The target is a YolD-like family protein from Niallia.

Target sequence: MRSLELDEDKWNDIDVLIHEAMEYNQLLKYSLYNNGYINTLIGRTVYIDYLNNQLRIQDEKDYIHYVSFRKLVDVERA

Starting nanobody, numbered sequentially along the chain like the target: QVQLVESGGGLVQAGGSLRLSCAVSGRLLYIKAVGWFRQAPGKEREFVATIKVDDGELLYADSVKGRFTISRDTAKNMVFLQMNSLKIEDTALYYCAVPRRRSDTSLTSPSDYKYWGQGTQVTVSS

A model of the two together, with the target as the first chain:
């Protein structure tokens, strides 16, 4: 599953949702692939590292998670 | 919609140095590479250098190897082109660009790239 990649349309949907939620400081639900399992993170994207393909996501306890785009399976409104 | 903004161009004497910057922003997650291209008057756009995001691999055109260095600062979402030992033939409009998300290309052709900045002029005088 290391090479799990989303198709272009899914990336576009996720792209729009993250940027809109950042503009309005909204919580999102991130589905993340880790070692064969999908886990959920609730938080908001506070920074996009385009040149490292990584999100910085602040959860509801104010902890910052550094999440590679390669681990991102889905994003939904919380 | 990716936004690419080049800066740092200008007039410089032959043998001199210049550093170009490319600020990357906008709505395009998962950037595979950032490339530099240049276009002299009356000529086609030509490859200069590319940095691949995932592994940091660097690619250079033969005409610039040893003189130009591409690099990135991820904290600032910027890519740089350090140009040393500049020659009159380096005079051109310099563009940064981002390829289509599809892999399977060399990333050394303008046709591999979908998103382009407006360019920054580099003029090298004797």
């Amino acid at each position: 599953m290391r090479s799990l990649e989303l198709d272009e349309d899914k990336w576009n949907d996720i792209d729009v949702l993250i940027h809109e939620a950042m503009e309005y400081n909204q919580l999102l639900k991130y589905s993340l692939y880790n070692n064969g399992y999908i886990n959920t993170l609730i938080g908001r994207t506070v920074y996009i590292d385009y040149l490292n393909n990584q999100l910085r996501i602040q959860d509801e306890k104010d902890y910052i998670h550094y999440v590679s785009f390669r681990k991102l399976v889905d994003v939904e409104r919380a | 919609q990716v936004q690419l903004v080049e800066s740092g161009g200008g007039l410089v004497q032959a043998g001199g140095s210049l550093r170009l910057s490319c600020a990357v922003s906008g709505r395009l997650l998962y950037i595979k590479a950032v490339g530099w291209f240049r276009q002299a008057p009356g000529k086609e756009r030509e490859f200069v250098a590319t940095i691949k995001v995932d592994d940091g691999e660097l690619l250079y055109a033969d005409s610039v190897k040893g003189r130009f260095t591409i690099s990135r600062d991820t904290a600032k979402n910027m890519v740089f082109l350090q140009m040393n030992s500049l020659k009159i033939e380096d005079t051109a409009l310099y563009y940064c660009a981002v390829p289509r998300r599809r892999s399977d290309t060399s990333l050394t052709s303008p046709s591999d790239y979908k998103y382009w900045g407006q360019g920054t002029q580099v003029t090298v005088s004797s």

All structures and binding effects here are computed, not measured, and may be mistaken.

What does L28I do in the binder's CDR1? Predicted binding is essentially unchanged. Neither the starting design nor the mutant settles into a reliable pose, so no contacts can be compared, and the start remains the baseline.

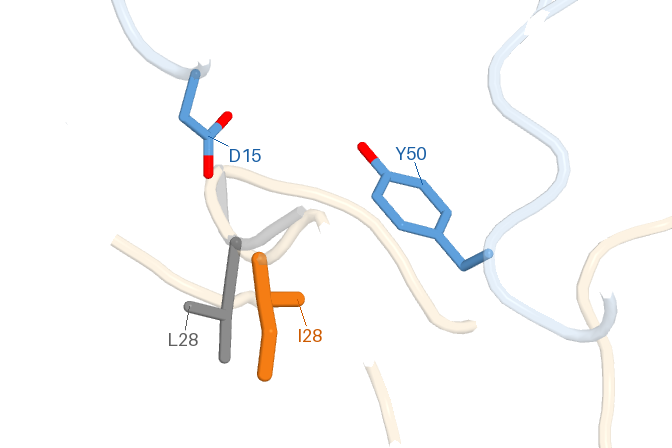
L28I near target D15 and Y50, with the old side chain gray, the new one orange and target residues blue. Dashes in these pictures mark polar contacts in a single prediction; only those that persist from model to model count as bonds in the text.

How does L28I + Y30F fare in the same loop? Predicted affinity decreases. Since L28I alone is neutral, suspicion falls on the loss of the tyrosine hydroxyl, but the pose is still too uncertain to supply a reason.

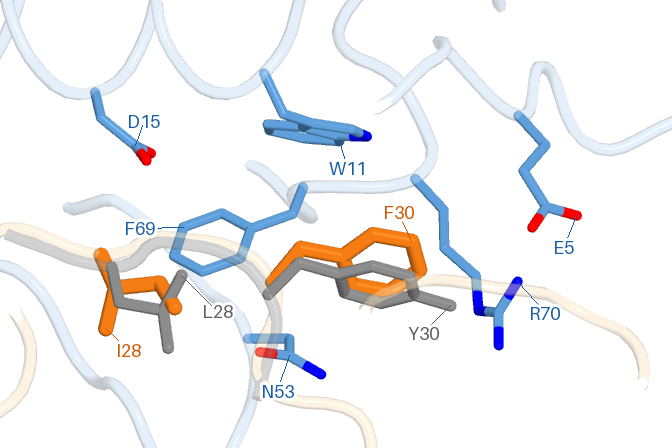
L28I + Y30F with target W11, D15, N53, F69 and R70.

What happens with R101T in CDR3? Predicted binding stays about level. The arginine has no dependable placement, and the smaller, uncharged threonine finds no lasting contact with the target.

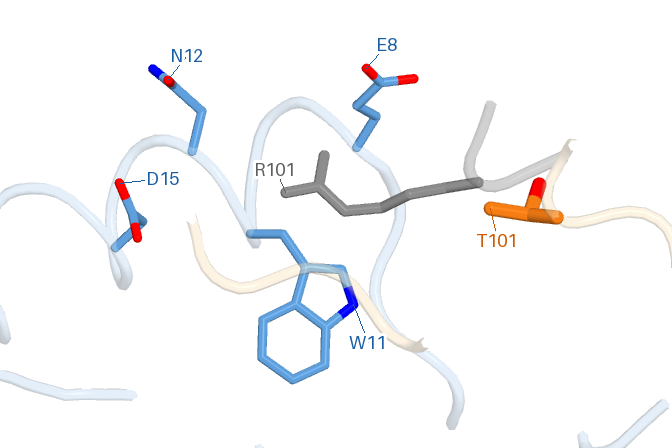
R101T with target E8, W11, N12 and D15.

And an aromatic ring there, R101Y? The prediction again hardly moves. The binder's position remains unresolved with either residue, and neither substitution at 101 is kept.

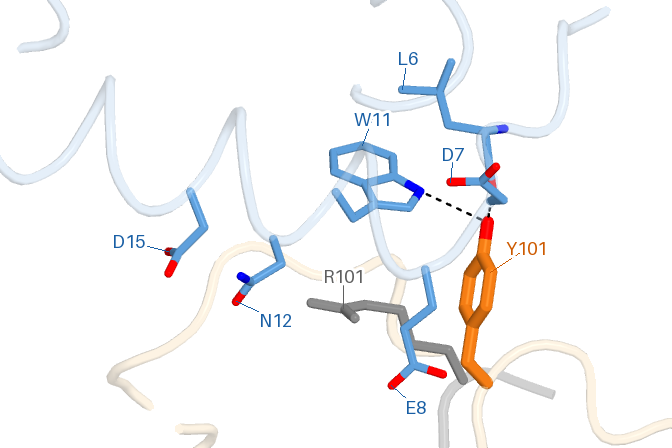
R101Y with target L6, E8, W11, N12 and D15.

What comes of L28I + Y30P in CDR1? Predicted affinity increases, and this mutant becomes the baseline. A defined pose now emerges. Binder I28 lies against target I18, H19, I48 and F69, while its backbone hydrogen-bonds to D15. Binder P30 rests on target W11, F69 and R70.

Proline restricts the backbone and offers a nonpolar ring to aromatic neighbors, so it may hold the loop in a shape that fits this greasy patch. Comparison with L28I alone points to Y30P as the deciding change, though it is never tried without I28.

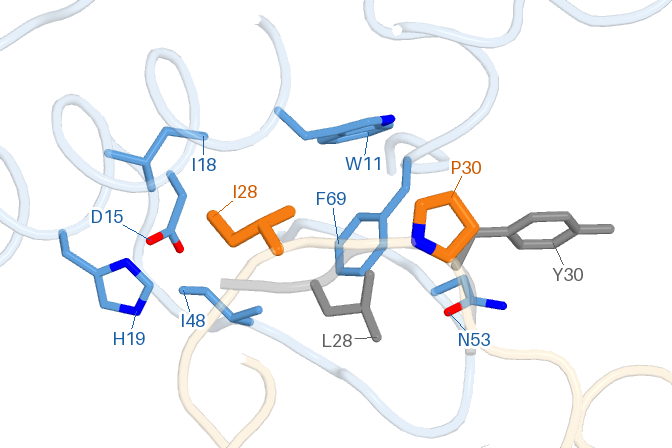
L28I + Y30P, with the old binder overlaid on the new pose, among target W11, D15, I18, I48 and F69.

Where does R27G + I28T take this loop? The mutant is inferior by the score. In the baseline, binder R27 forms a salt bridge with target E8, hydrogen-bonds to N12 and leans on D15, while I28 occupies the hydrophobic patch. The mutant has no reliable pose. Glycine removes a side chain and threonine adds polarity, and either could be responsible.

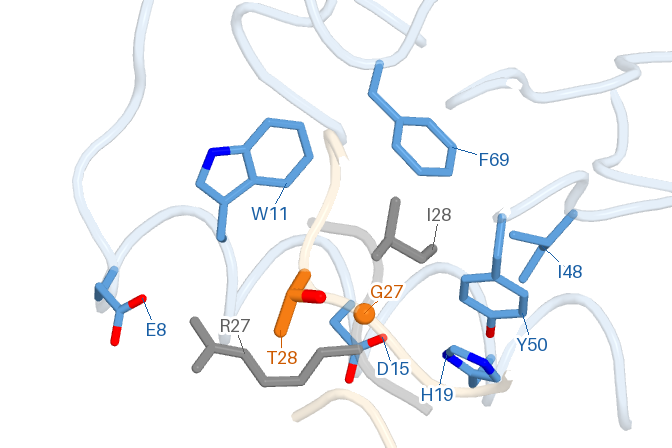
R27G + I28T, overlaid on the earlier pose, with target E8, W11, D15, I48 and F69.

Does R102K in CDR3 make a difference? Predicted binding is about the same. Neither residue contacts the target consistently, which probably explains the indifference. Binder T74 picks up a contact with target N52, but the baseline stands.

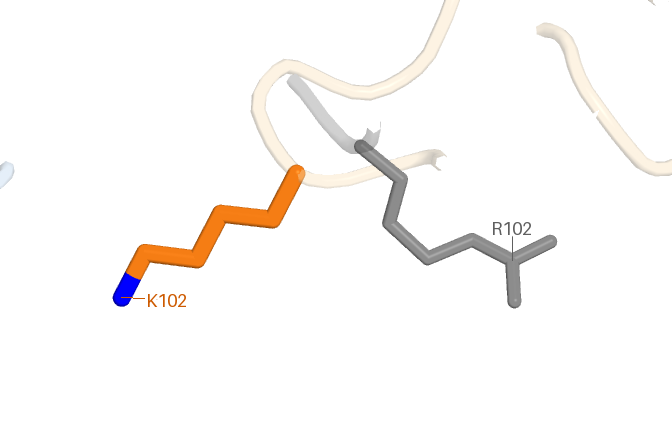
R102K, with no target residue close enough to draw.

What is the effect of I31D in CDR1? Predicted affinity decreases sharply. Binder I31 hydrogen-bonds to target N53 through its backbone, whereas the mutant loses its defined pose. Aspartate could in principle make the same bond, so the listed contact does not explain the result. Perhaps isoleucine supports the loop's shape, or a charge is costly so near the interface.

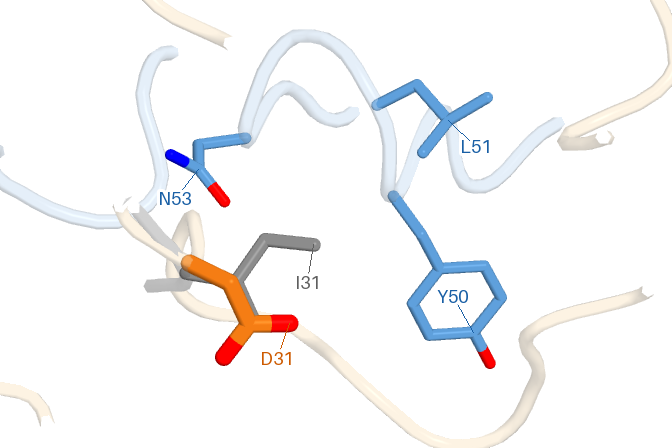
I31D, overlaid on the earlier pose, with target Y50, L51 and N53.

How does the slightly smaller side chain of I28V compare? Predicted binding is effectively unchanged. Valine keeps the backbone bond to target D15 and the packing against I18, I48 and F69, giving up H19 and touching D15 instead. A branched hydrocarbon one carbon shorter appears sufficient, though I28 stays in the baseline.

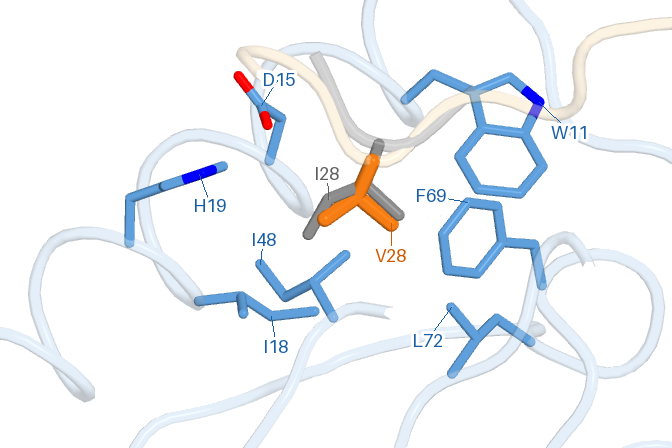
I28V with target D15, I18, H19, I48 and F69.

What about smaller still, I28A? Predicted binding is reduced. The pose becomes uncertain, leaving none of isoleucine's contacts dependable. A lone methyl group probably cannot reach far enough among target I18, I48 and F69 to anchor the loop.

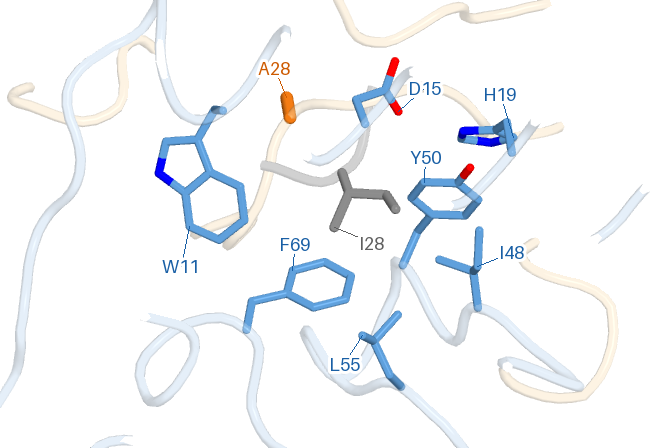
I28A, overlaid on the earlier pose, with target D15, H19, I48, L55 and F69.

Back in CDR3, what does R101K bring? Predicted affinity holds roughly steady. Binder R101 only grazes target E5, L6 and W11, and lysine makes no persistent contact, so there seems little to lose. Binder L29 also slips off target W11, and the substitution is not kept.

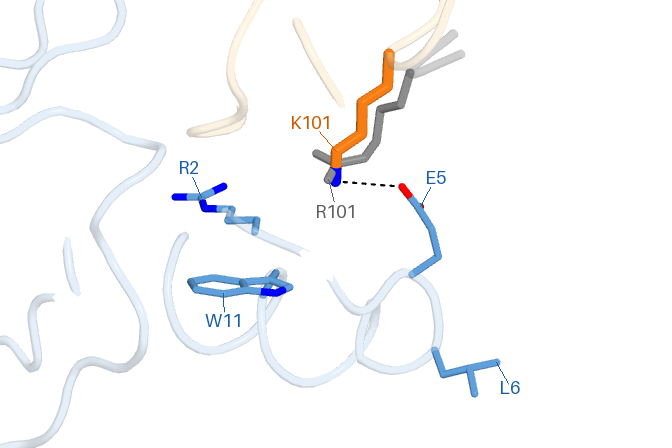
R101K with target R2, E5, L6 and W11.

How does the longer, flexible side chain of I28M behave? Predicted binding is neither improved nor reduced to any real degree. Methionine retains target I18, I48, F69 and the backbone bond to D15, and reaches W11 and L55 in place of H19.

Elsewhere, binder I31 and N77 gain contacts with target Y50 and Y47, respectively, while P30 leaves W11 and F69, and V24 leaves L51. Gains and losses may cancel, and the baseline keeps isoleucine.

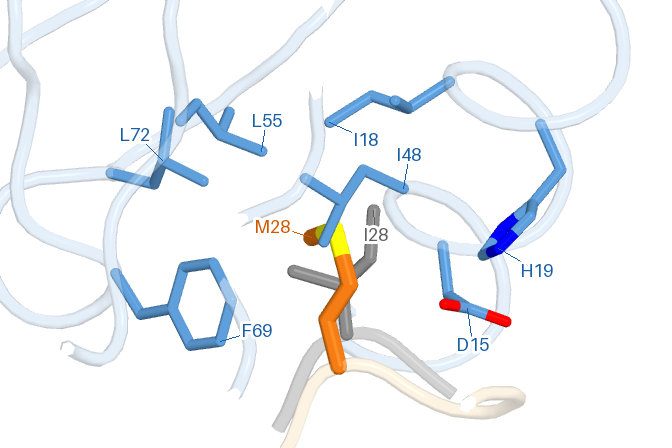
I28M with target D15, I18, I48, L55 and F69.

What follows from R27I in CDR1? The mutant is superior by the score and takes over as the baseline. Arginine's salt bridge to target E8 and hydrogen bond to N12 disappear, and isoleucine packs against N12 and D15. Binder R101 meanwhile gains a salt bridge with target E5.

Exposed salt bridges often contribute little because water competes for both charges. A compact side chain may sit better against this helix, and the new bridge may offset the old one.

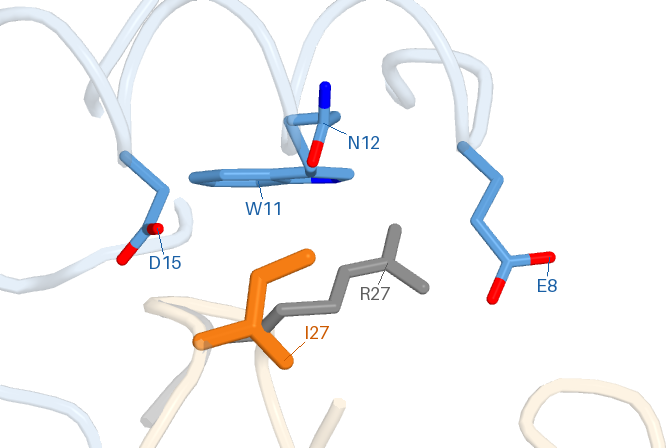
R27I with target E8, W11, N12 and D15.

Next door, what does G26Y do? Predicted affinity decreases. Tyrosine preserves glycine's backbone bond to target Y50 and adds packing against that residue. However, binder I27 loses target N12, I28 trades W11 for L55, and the bridge from binder R101 to target E5 breaks. Glycine may permit a backbone shape that seats the rest of the loop better.

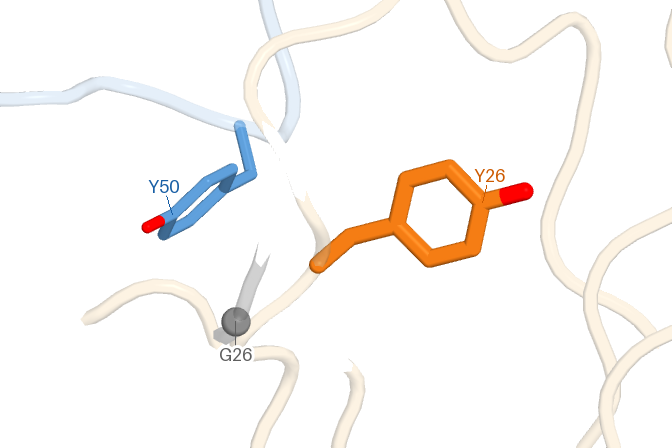
G26Y with target Y50.

How does Y115N, at the end of CDR3, turn out? Predicted binding is improved, so N115 joins the baseline. The tyrosine only brushes target E8, and asparagine has no stable contact. Binder V53 gains packing against target L51, but the contacts offer no clear explanation, and the benefit may be indirect.

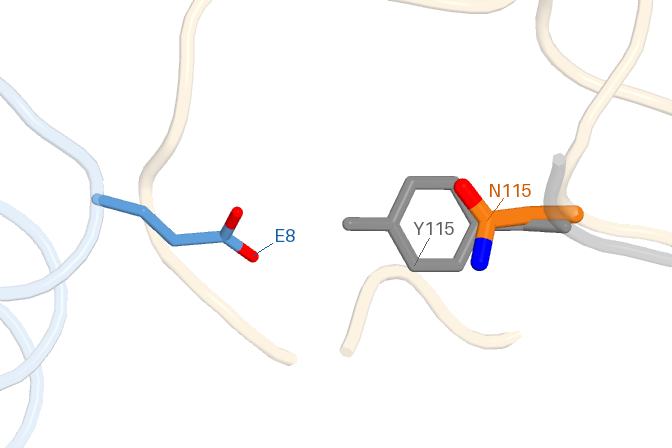
Y115N with target E8.

What results from V53T + R101L, in CDR2 and CDR3? Predicted binding is reduced. Binder V53 touches target L51 and N52, while threonine keeps only L51. Leucine at 101 rests on target E8 but cannot make arginine's hydrogen bond to the L6 backbone.

Binder K114 gains a salt bridge with target E8, yet D54 loses its bridge to target R70, P30 leaves R70, and V24 leaves L51. These losses plausibly outweigh the gains, though neither substitution can be blamed alone.

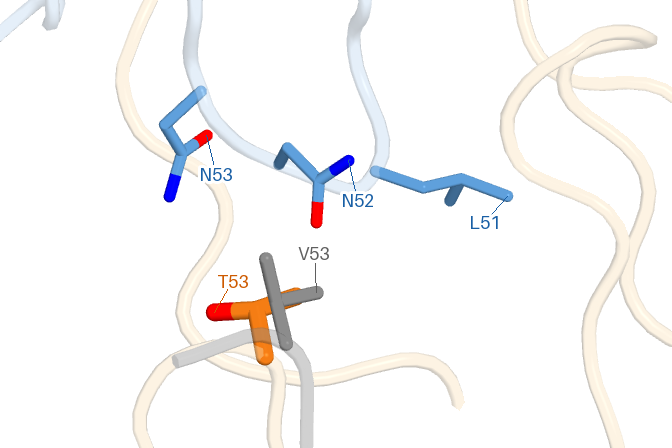
V53T with target L51, N52 and N53.

What does L29I change in CDR1? Predicted affinity increases, and the substitution enters the baseline. Both residues lie against target W11, but neighboring binder I28 now also reaches target L55. Isoleucine branches closer to the backbone than leucine, which may adjust the loop enough to seat I28 more deeply.

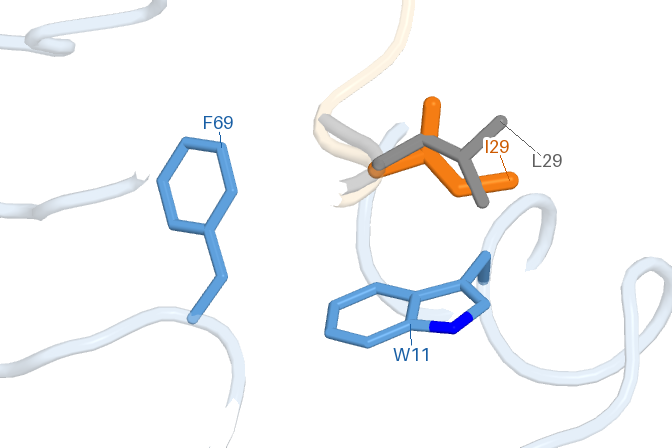
L29I with target W11 and F69.

How does I28S, with its small polar side chain, perform? It is far inferior by the score. Serine hydrogen-bonds to target D15, but all the packing against I18, H19, I48, L55 and F69 is gone. The loop shifts, with binder I29 taking up target D15 and H19, and I27 leaving N12 and D15. Binder T74 also loses its backbone bond to target Y47. A polar contact apparently cannot replace the nonpolar bulk at 28.

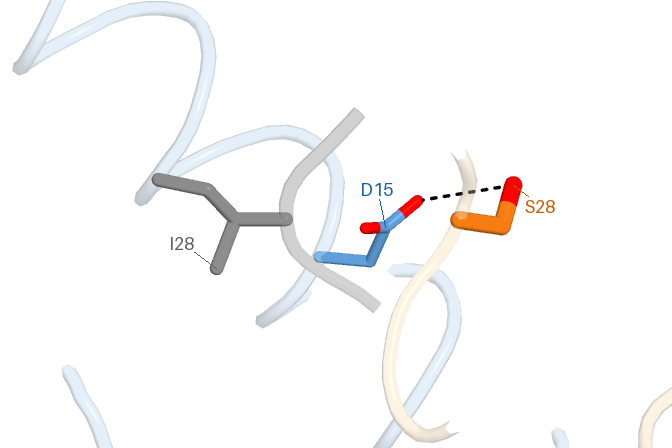
I28S, with the old binder overlaid on the new pose, beside target D15.

The best design carries R27I + L28I + L29I + Y30P + Y115N. Its predicted binding is greatly improved over the start, and its interface is modelled with confidence.

Final sequence: QVQLVESGGGLVQAGGSLRLSCAVSGIIIPIKAVGWFRQAPGKEREFVATIKVDDGELLYADSVKGRFTISRDTAKNMVFLQMNSLKIEDTALYYCAVPRRRSDTSLTSPSDYKNWGQGTQVTVSS

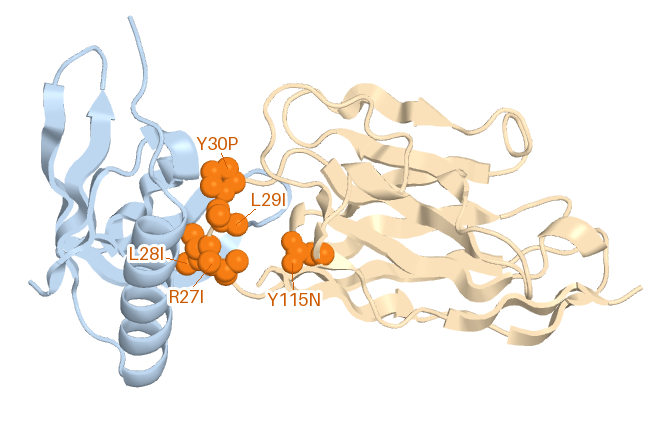
The whole final complex, with the target pale blue, the binder pale orange and side chains that differ from the start as orange spheres.

For this target, the predictions favor a hydrophobic CDR1 with a well-defined shape. Binder position 28 needs a sizeable nonpolar side chain for target I18, I48, L55 and F69, with its backbone bonded to D15. Isoleucine, valine and methionine do comparably well. Isoleucine is also favored at 27, against target W11, N12 and D15, and at 29, against W11. Proline suits 30, against target W11, F69 and R70. Binder G26 and I31 flank this stretch with backbone bonds to target Y50 and N53.

Around that core, binder V24, V53, R72, T74 and V79 pack against target L51, while T74, A75 and N77 hydrogen-bond to Y47. Binder D54 pairs with target R70, and binder R101 with target E5. These supporting contacts are less well tested, and the preference for asparagine at 115 remains unexplained.

The predictions argue against alanine or serine at 28, aspartate at 31 and tyrosine at 26, and against the combinations L28I + Y30F, R27G + I28T and V53T + R101L. Above all, they favor keeping the target's hydrophobic patch filled, even over adding a new contact nearby.